User: The target is dihydrofolate reductase from Pterygota.

Target sequence: MSQVKLNLIAAACDNMGIGVNGALPWRLKKEMAYFTTMTSKVSEPTKVNAVIMGRRTWDCIPDKYRPLQDRVNIVLTHNVDSVKENVPEGVMVFPGLDEAIKYIEGREDIESTWVIGGSSIYRAAMTHPNCGKIYLTEIQKSFDCDTFFPNIDKQQFHLVDEEQIPGEKQVEGNISYYFRVYKKL

Starting nanobody, numbered sequentially: EVQLVESGGGLVQAGGSLRLSCAASGFSEDVEFDYWYRQAPGKEREWVAAIDLDGQERYADSVKGRFTISRDNSKNTVYLQMNSLKPEDTAVYYCNVRISDEDDPLEKYWGQGTQVTVSS

Predicted complex (target, then binder):
């Protein structure tokens, strides 16, 4: 039985910014489609993926887009009972990553696990023994942000190629970006 | 009880400098981000600078190269060094903290702020 791996996925601009006032400072439709594809794709129709997010990230997803379709939505909060009363049926609520991992380990139908933010959850996942790969869309433009992706220690993580992920520059409007993947050494 | 107390504001001529301080107390957990915000009359409060647990500094484009955020953990105090001040920097300056994405941010704990007025 394979250990659960926490794959991190984010889009960040030049200063590693990932958001401002609970929103993205950019609008990149192809990048959003990439996020949806990566977090949803499964090898068999009987499988499903899980997405793990902090309570603040959950609150920032517009109502019409949450829970994220075709994925097991997991929200982390110290206020489990309160938050659980206010989320749709089927959304799982836990106090931390270890509890979420234990739940995922009990589910044979969960194929992969994706950490989707915010900053504190990315940091916890990046330093966790179960840390998997980091899928980072690197946007080649600066934006004013108040929330940031944690520093990636290049002595522990190195850039890799994955066959199914385009390596060439992406362009939408006046914004260019790359889909990058980092793996622990 | 969480308390955030800003100080160091004042009246200064354009081109001048000020150093703001934010004394923080009452936290039981590590602070993930320390922030400075400002609000000019009739405008929305805007983010100015941030410093994270690792000491990584971030700045709004309007203040880059002029402002420096720093933290003294021994005094539980965050500073904003403001150089080359412009009349457009005139605002009430607030500090704020975020403890975790798992809990409510401390955005609700806005003190009185400290007034910075830059004369032309």
């Amino acid at each position: 039985m394979s250990q659960v791996k926490l794959n991190l996925i984010a889009a960040a601009c030049d200063n590693m910014g990932i958001g401002v006032n609970g929103a993205l400072p950019w609008r990149l439709k192809k990048e959003m489609a990439y996020f949806t594809t990566m977090t949803s794709k499964v090898s068999e129709p009987t499988k499903v993926n899980a997405v793990i997010m902090g309570r603040r990230t959950w609150d920032c997803i517009p109502d019409k887009y949450r829970p994220l379709q075709d994925r097991v939505n997991i929200v982390l909060t110290h206020n489990v009972d309160s938050v659980k009363e206010n989320v749709p049926e089927g959304v799982m609520v836990f106090p931390g990553l270890d509890e979420a991992i234990k739940y995922i380990e009990g589910r044979e139908d969960i194929e992969s696990t994706w950490v989707i933010g915010g900053s504190s959850i990315y940091r916890a996942a990046m330093t966790h023994p179960n840390c998997g790969k980091i899928y980072l869309t690197e946007i080649q433009k600066s934006f004013d942000c108040d929330t940031f992706f944690p520093n990636i220690d290049k002595q522990q993580f190195h850039l890799v190629d994955e066959e199914q992920i385009p390596g060439e520059k992406q362009v939408e409007g006046n914004i260019s970006y790359y889909f990058r993947v980092y793996k622990k050494l | 009880e969480v308390q955030l107390v800003e100080s160091g504001g004042g009246l200064v001529q354009a081109g001048g400098s000020l150093r703001l301080s934010c004394a923080a107390s009452g936290f039981s957990e590590d602070v993930e981000f320390d922030y400075w915000y400002r609000q000019a009359p009739g405008k929305e409060r805007e983010w100015v600078a941030a410093i994270d647990l690792d000491g990584q500094e971030r700045y709004a484009d309007s203040v880059k190269g002029r402002f420096t955020i720093s933290r003294d953990n021994s005094k539980n105090t965050v500073y904003l060094q403001m150089n080359s001040l412009k009349p457009e920097d005139t605002a009430v300056y607030y500090c704020n903290v975020r403890i975790s994405d798992e809990d409510d941010p401390l955005e609700k704990y806005w003190g009185q702020g400290t007034q910075v007025t830059v004369s032309s």

Model: All structures and binding outcomes here come from computation, not measurement.

User: How does a mutant with F33Y, S100D, D101L and P105D fare?

Model: The binder's Phe33, in CDR1, rests on target Ser119 and Phe148. In CDR3, Asp101 hydrogen-bonds to the target's Gly118–Ser120 backbone, while Ser100 and Pro105 make only glancing contact. The mutant ranks lower, with no reliable pose. Leucine cannot accept aspartate's side-chain hydrogen bonds, which may contribute.

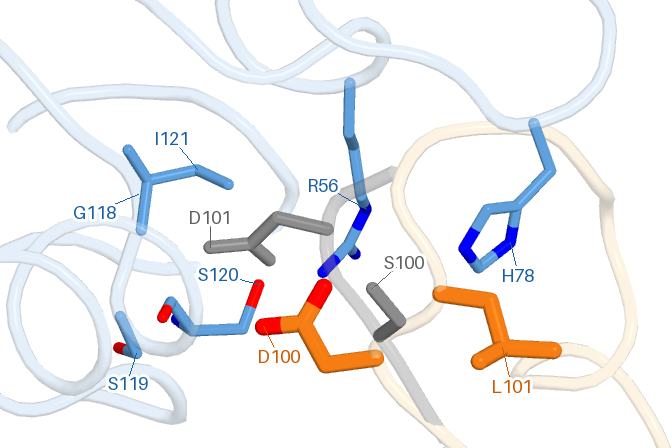
D101L and S100D overlaid near target Arg56 and Gly118–Ile121, with old side chains gray, new ones orange and target residues blue. Dashes in these pictures mark polar contacts in a single prediction; the text goes by what most predictions agree on, which may be fewer bonds.

User: What about R58Y, D101L and E102G?

Model: CDR2's Arg58 touches target Phe148 and bonds to the Asn15 backbone; the binder's Glu102 meets target Leu76–His78 and Ile121. This is a poorer predicted binder, and its placement is uncertain. Stripping two neighbouring CDR3 residues of their polar groups may unsettle the loop.

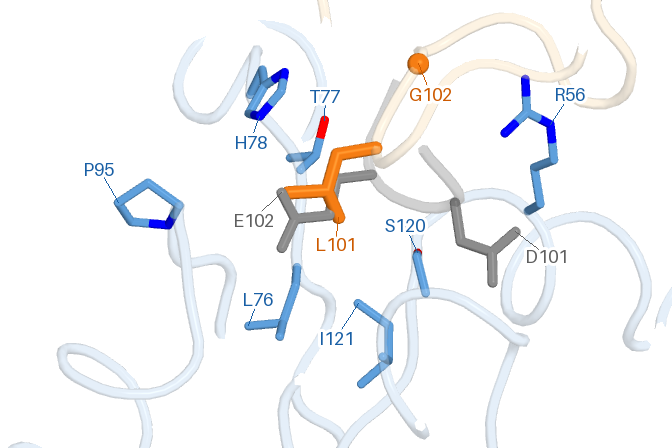
D101L and E102G near target Arg56, His78 and Ile121.

User: And R58Y alone?

Model: It ranks higher and becomes the working design. Tyr58 gives up the bond to target Asn15 but stays against Phe148, probably a good partner for an aromatic ring. That points to the CDR3 edits as the previous mutant's problem.

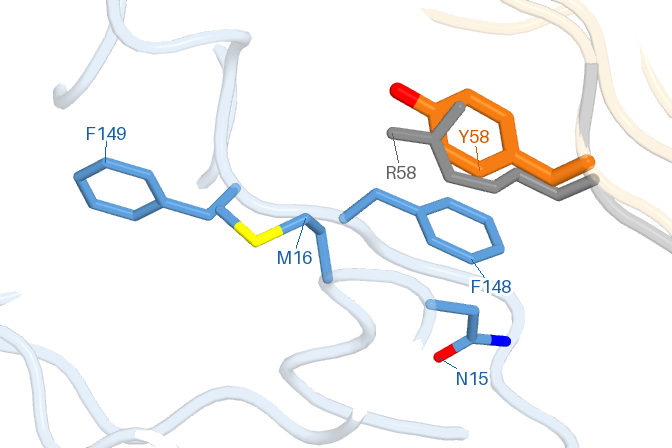
R58Y near target Asn15, Met16 and Phe148.

User: What do F33I, A50W, D101Y and D103S do?

Model: The binder's Phe33 lies on target Phe148, which Ala50 just brushes. Asp101 is tucked against target Gly54–Thr57, and Asp103 bonds to His78. The ranking falls steeply, without a dependable pose. Large rings at 50 and 101 may not fit.

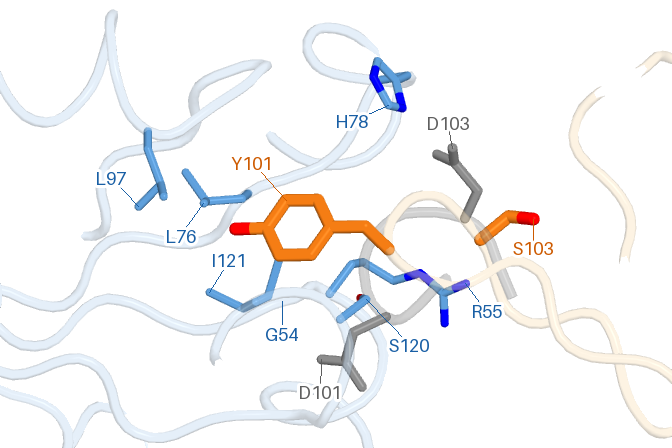
D101Y and D103S overlaid near target Gly54, Arg55 and His78.

User: How about F33Y, Q56N, P105E and L106P?

Model: Besides Phe33's packing, the binder's Pro105 grazes target Arg55 and Arg56, Leu106 touches Asp59, and Gln56 has no steady partner. The result is a better predicted binder and the new working design. Tyr33 keeps its packing and adds hydrogen bonds to target Ser119 and the Phe148 backbone. Asn56 bonds to target Asn151, and Pro106 rests on Arg56. The added bonds plausibly help, though no edit is isolated.

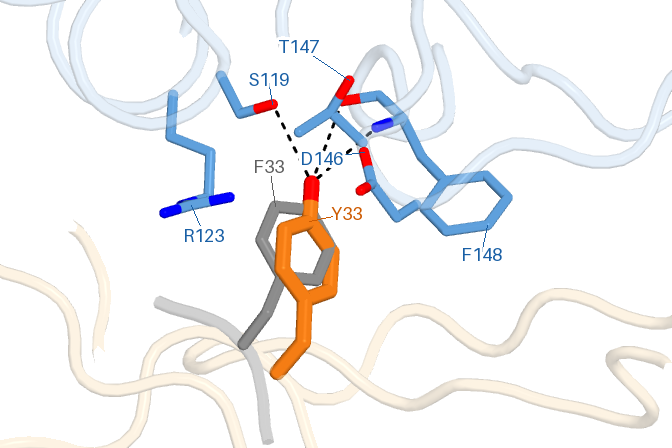
F33Y near target Ser119, Thr147 and Phe148.

User: What happens with Y33D, Y35S, E102N and D103T?

Model: The binder's tyrosines cover target Asp146–Phe148, Glu102 bonds to Ser120, and Asp103 to Thr77 and His78. This mutant ranks far lower and has no trustworthy pose. Small replacements probably cannot cover the surface the two rings did.

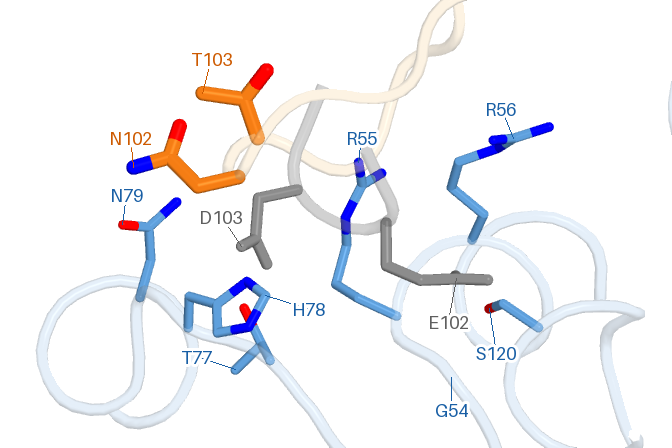
D103T and E102N overlaid near target Arg55, His78 and Ser120.

User: And E32D, D54T and K108R?

Model: CDR1's Glu32 forms a salt bridge with target Arg123, which CDR2's Asp54 hardly reaches; CDR3's Lys108 pairs with target Asp146. The mutant ranks higher and takes over as the working design. Asp32 and Arg108 preserve both bridges, and Thr54 packs against target Arg123. Closer packing with the charge pairs intact may explain the gain.

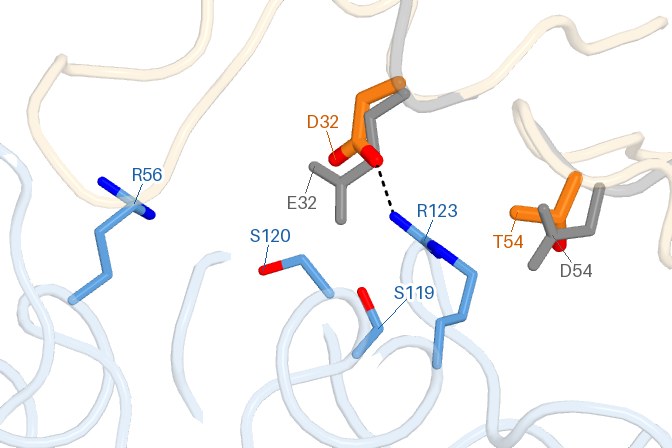
E32D and D54T near target Ser119 and Arg123.

User: What about T54I, N56R, Y58N and E102K?

Model: The binder's Thr54 touches target Arg123, Asn56 meets Pro150 and Asn151, Tyr58 covers Met16 and Phe148, and Glu102 bonds to Ser120. Predicted binding is much poorer, with the pose unresolved. Losing the ring and adding positive charges near the target's arginines could both hurt.

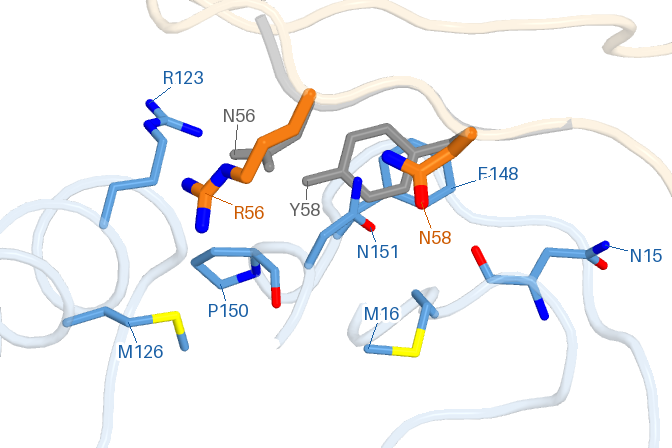
Y58N and N56R overlaid near target Met16, Phe148 and Asn151.

User: How do V31I, S100D and E102I compare?

Model: The binder's Val31 has no steady contact, Ser100 skims target Arg56, and Glu102 touches Gly54, Ser120 and Ile121. The ranking is essentially unchanged, so the working design stays. Ile102 packs on target Leu76–His78, while Ile31 and Asp100 contribute little contact. Hydrophobic packing may compensate for the lost hydrogen bond.

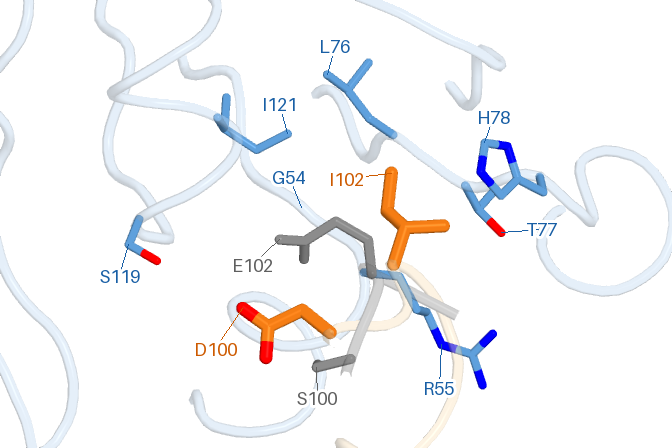
E102I and S100D near target Leu76, His78 and Ser119.

User: What of Y35R, D52E, D104S and R108H?

Model: The binder's Tyr35 and Arg108 hold target Asp146, Asp52 pairs with Arg123, and Asp104 lightly touches Arg56. This is a far poorer predicted binder, with no credible pose. Disturbing the partners of both Asp146 and Arg123 may be the cause.

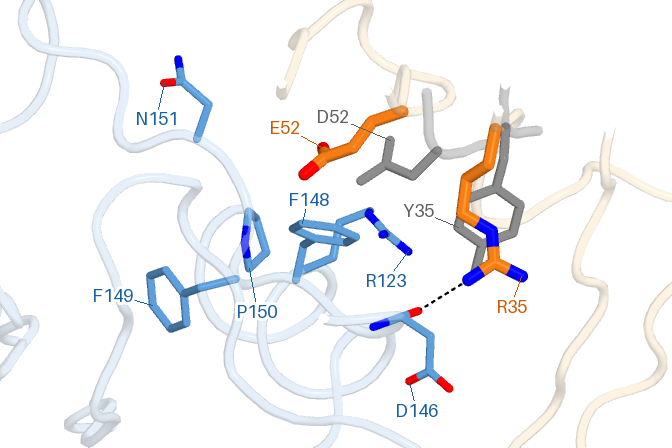
Y35R and D52E near target Arg123, Asp146 and Phe148.

User: And E105R by itself?

Model: The binder's Glu105 has no steady target contact. Even so, the mutant ranks far lower. Arg105 makes a backbone hydrogen bond to target Arg56, while the binder's Trp47, Ala50 and Asn56 lose contacts elsewhere. Reversing the charge near target Arg55 and Arg56 probably causes repulsion and shifts the binder.

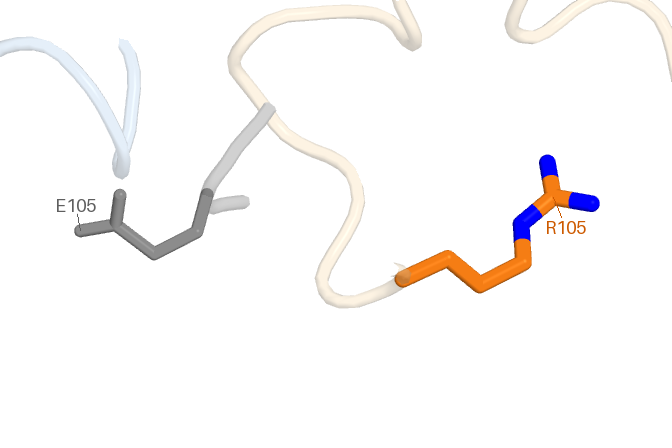
E105R, with the earlier binder overlaid on the mutant's pose.

User: What do Y58F, D101E and P106E give?

Model: The binder's Tyr58 bonds to the target's Phe149 backbone, Asp101 now only grazes Arg56 and His78, and Pro106 rests on Arg56. The mutant ranks lower. Phe58 keeps its packing but lacks the hydroxyl and the bond, Glu101 finds no steady partner, and Glu106 sits near target Asp146. The lost bond and like charges are both plausible costs.

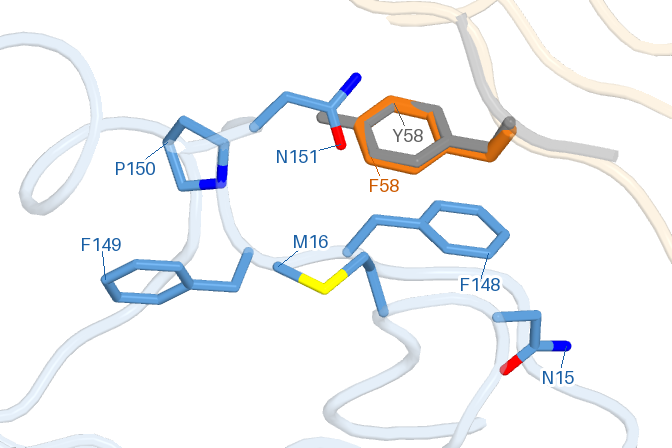
Y58F near target Met16, Phe148 and Phe149.

User: How about E29K, D30K, D34M and E102I?

Model: The three acidic CDR1 residues have no steady target contact; Glu102 still meets target Gly54, Ser120 and Ile121. This better predicted binder becomes the working design. Ile102 packs on target Leu76 and Ile121 and makes backbone bonds with Arg55 and Arg56, while the CDR1 replacements remain out of contact. E102I also appeared in a mutant that ranked level, so contacts alone don't explain the gain.

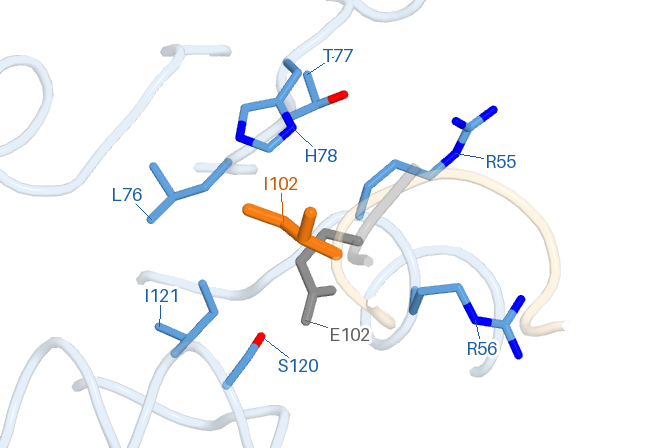
E102I near target Arg55, Arg56, Leu76 and Ile121.

User: And Y33R, D101K, D103S and R108W?

Model: The binder's Tyr33 spans target Ser119 and Phe148, Asp101 bonds to Ser120, Asp103 to Thr77 and His78, and Arg108 pairs with Asp146. The ranking drops sharply, leaving no convincing pose. Several anchors change together, and the new positive charges probably suit the nearby target arginines poorly.

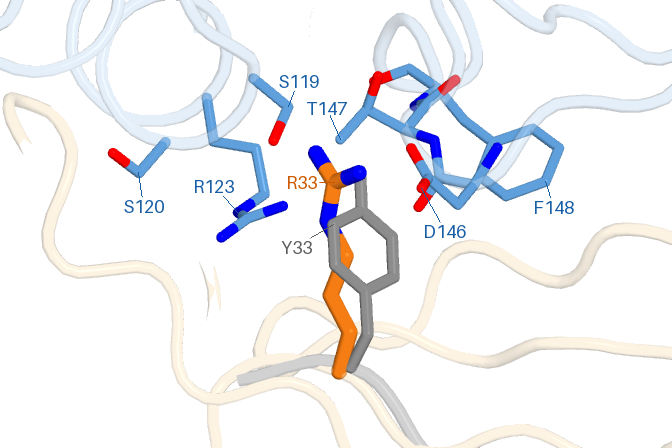
Y33R overlaid near target Ser119, Arg123 and Phe148.

User: What about Y58W, Y59E and D101S?

Model: The binder's Tyr58 covers target Met16 and Phe148, Tyr59 brushes Asn15, and Asp101 bonds to Ser120. Predicted binding is about the same, and the working design is kept. Trp58 retains the packing and the bond to target Phe149, Glu59 has no steady contact, and Ser101 makes a backbone bond to Arg56. Tryptophan seems able to do tyrosine's job, and position 101 apparently need not be charged here.

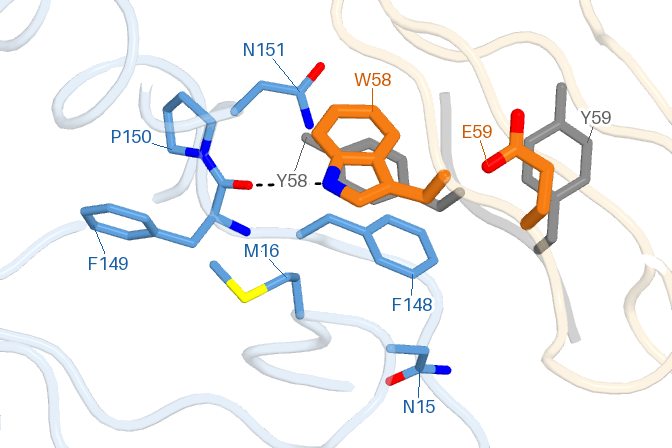
Y58W and Y59E near target Asn15, Met16 and Phe149.

User: Which design is best overall?

Model: The working design, which ranks far above the start and has a confidently predicted interface. It carries E29K, D30K, E32D, F33Y, D34M, D54T, Q56N, R58Y, E102I, P105E, L106P and K108R.

Its sequence: EVQLVESGGGLVQAGGSLRLSCAASGFSKKVDYMYWYRQAPGKEREWVAAIDLTGNEYYADSVKGRFTISRDNSKNTVYLQMNSLKPEDTAVYYCNVRISDIDDEPERYWGQGTQVTVSS

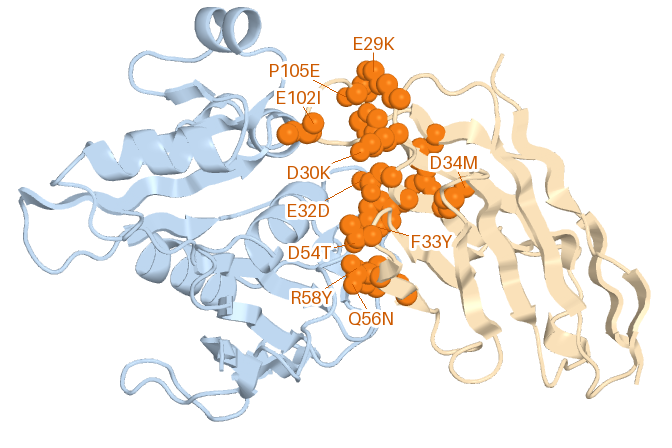
The final complex, with the target pale blue, the binder pale orange and changed side chains as orange spheres.

User: What does this target want from a binder?

Model: The predictions favor aromatic residues around target Asp146–Phe149, especially rings that also donate hydrogen bonds: the binder's Tyr33, Tyr35 and tyrosine or tryptophan at 58. They favor matched charges too, with binder Asp32 and Asp52 facing target Arg123, Arg108 facing Asp146, and Glu105 facing Arg56. Thr54 and Asn56 add contacts with target Arg123 and Asn151.

In CDR3, they favor a small polar residue at 101, isoleucine or glutamate at 102 beside target Ile121, and Asp103 against Thr77 and His78. The clearest thing to avoid is arginine at 105. Mutants with larger residues at 101, without Asp103, or without a ring at 33, 35 or 58 also rank lower, though those edits always come with others.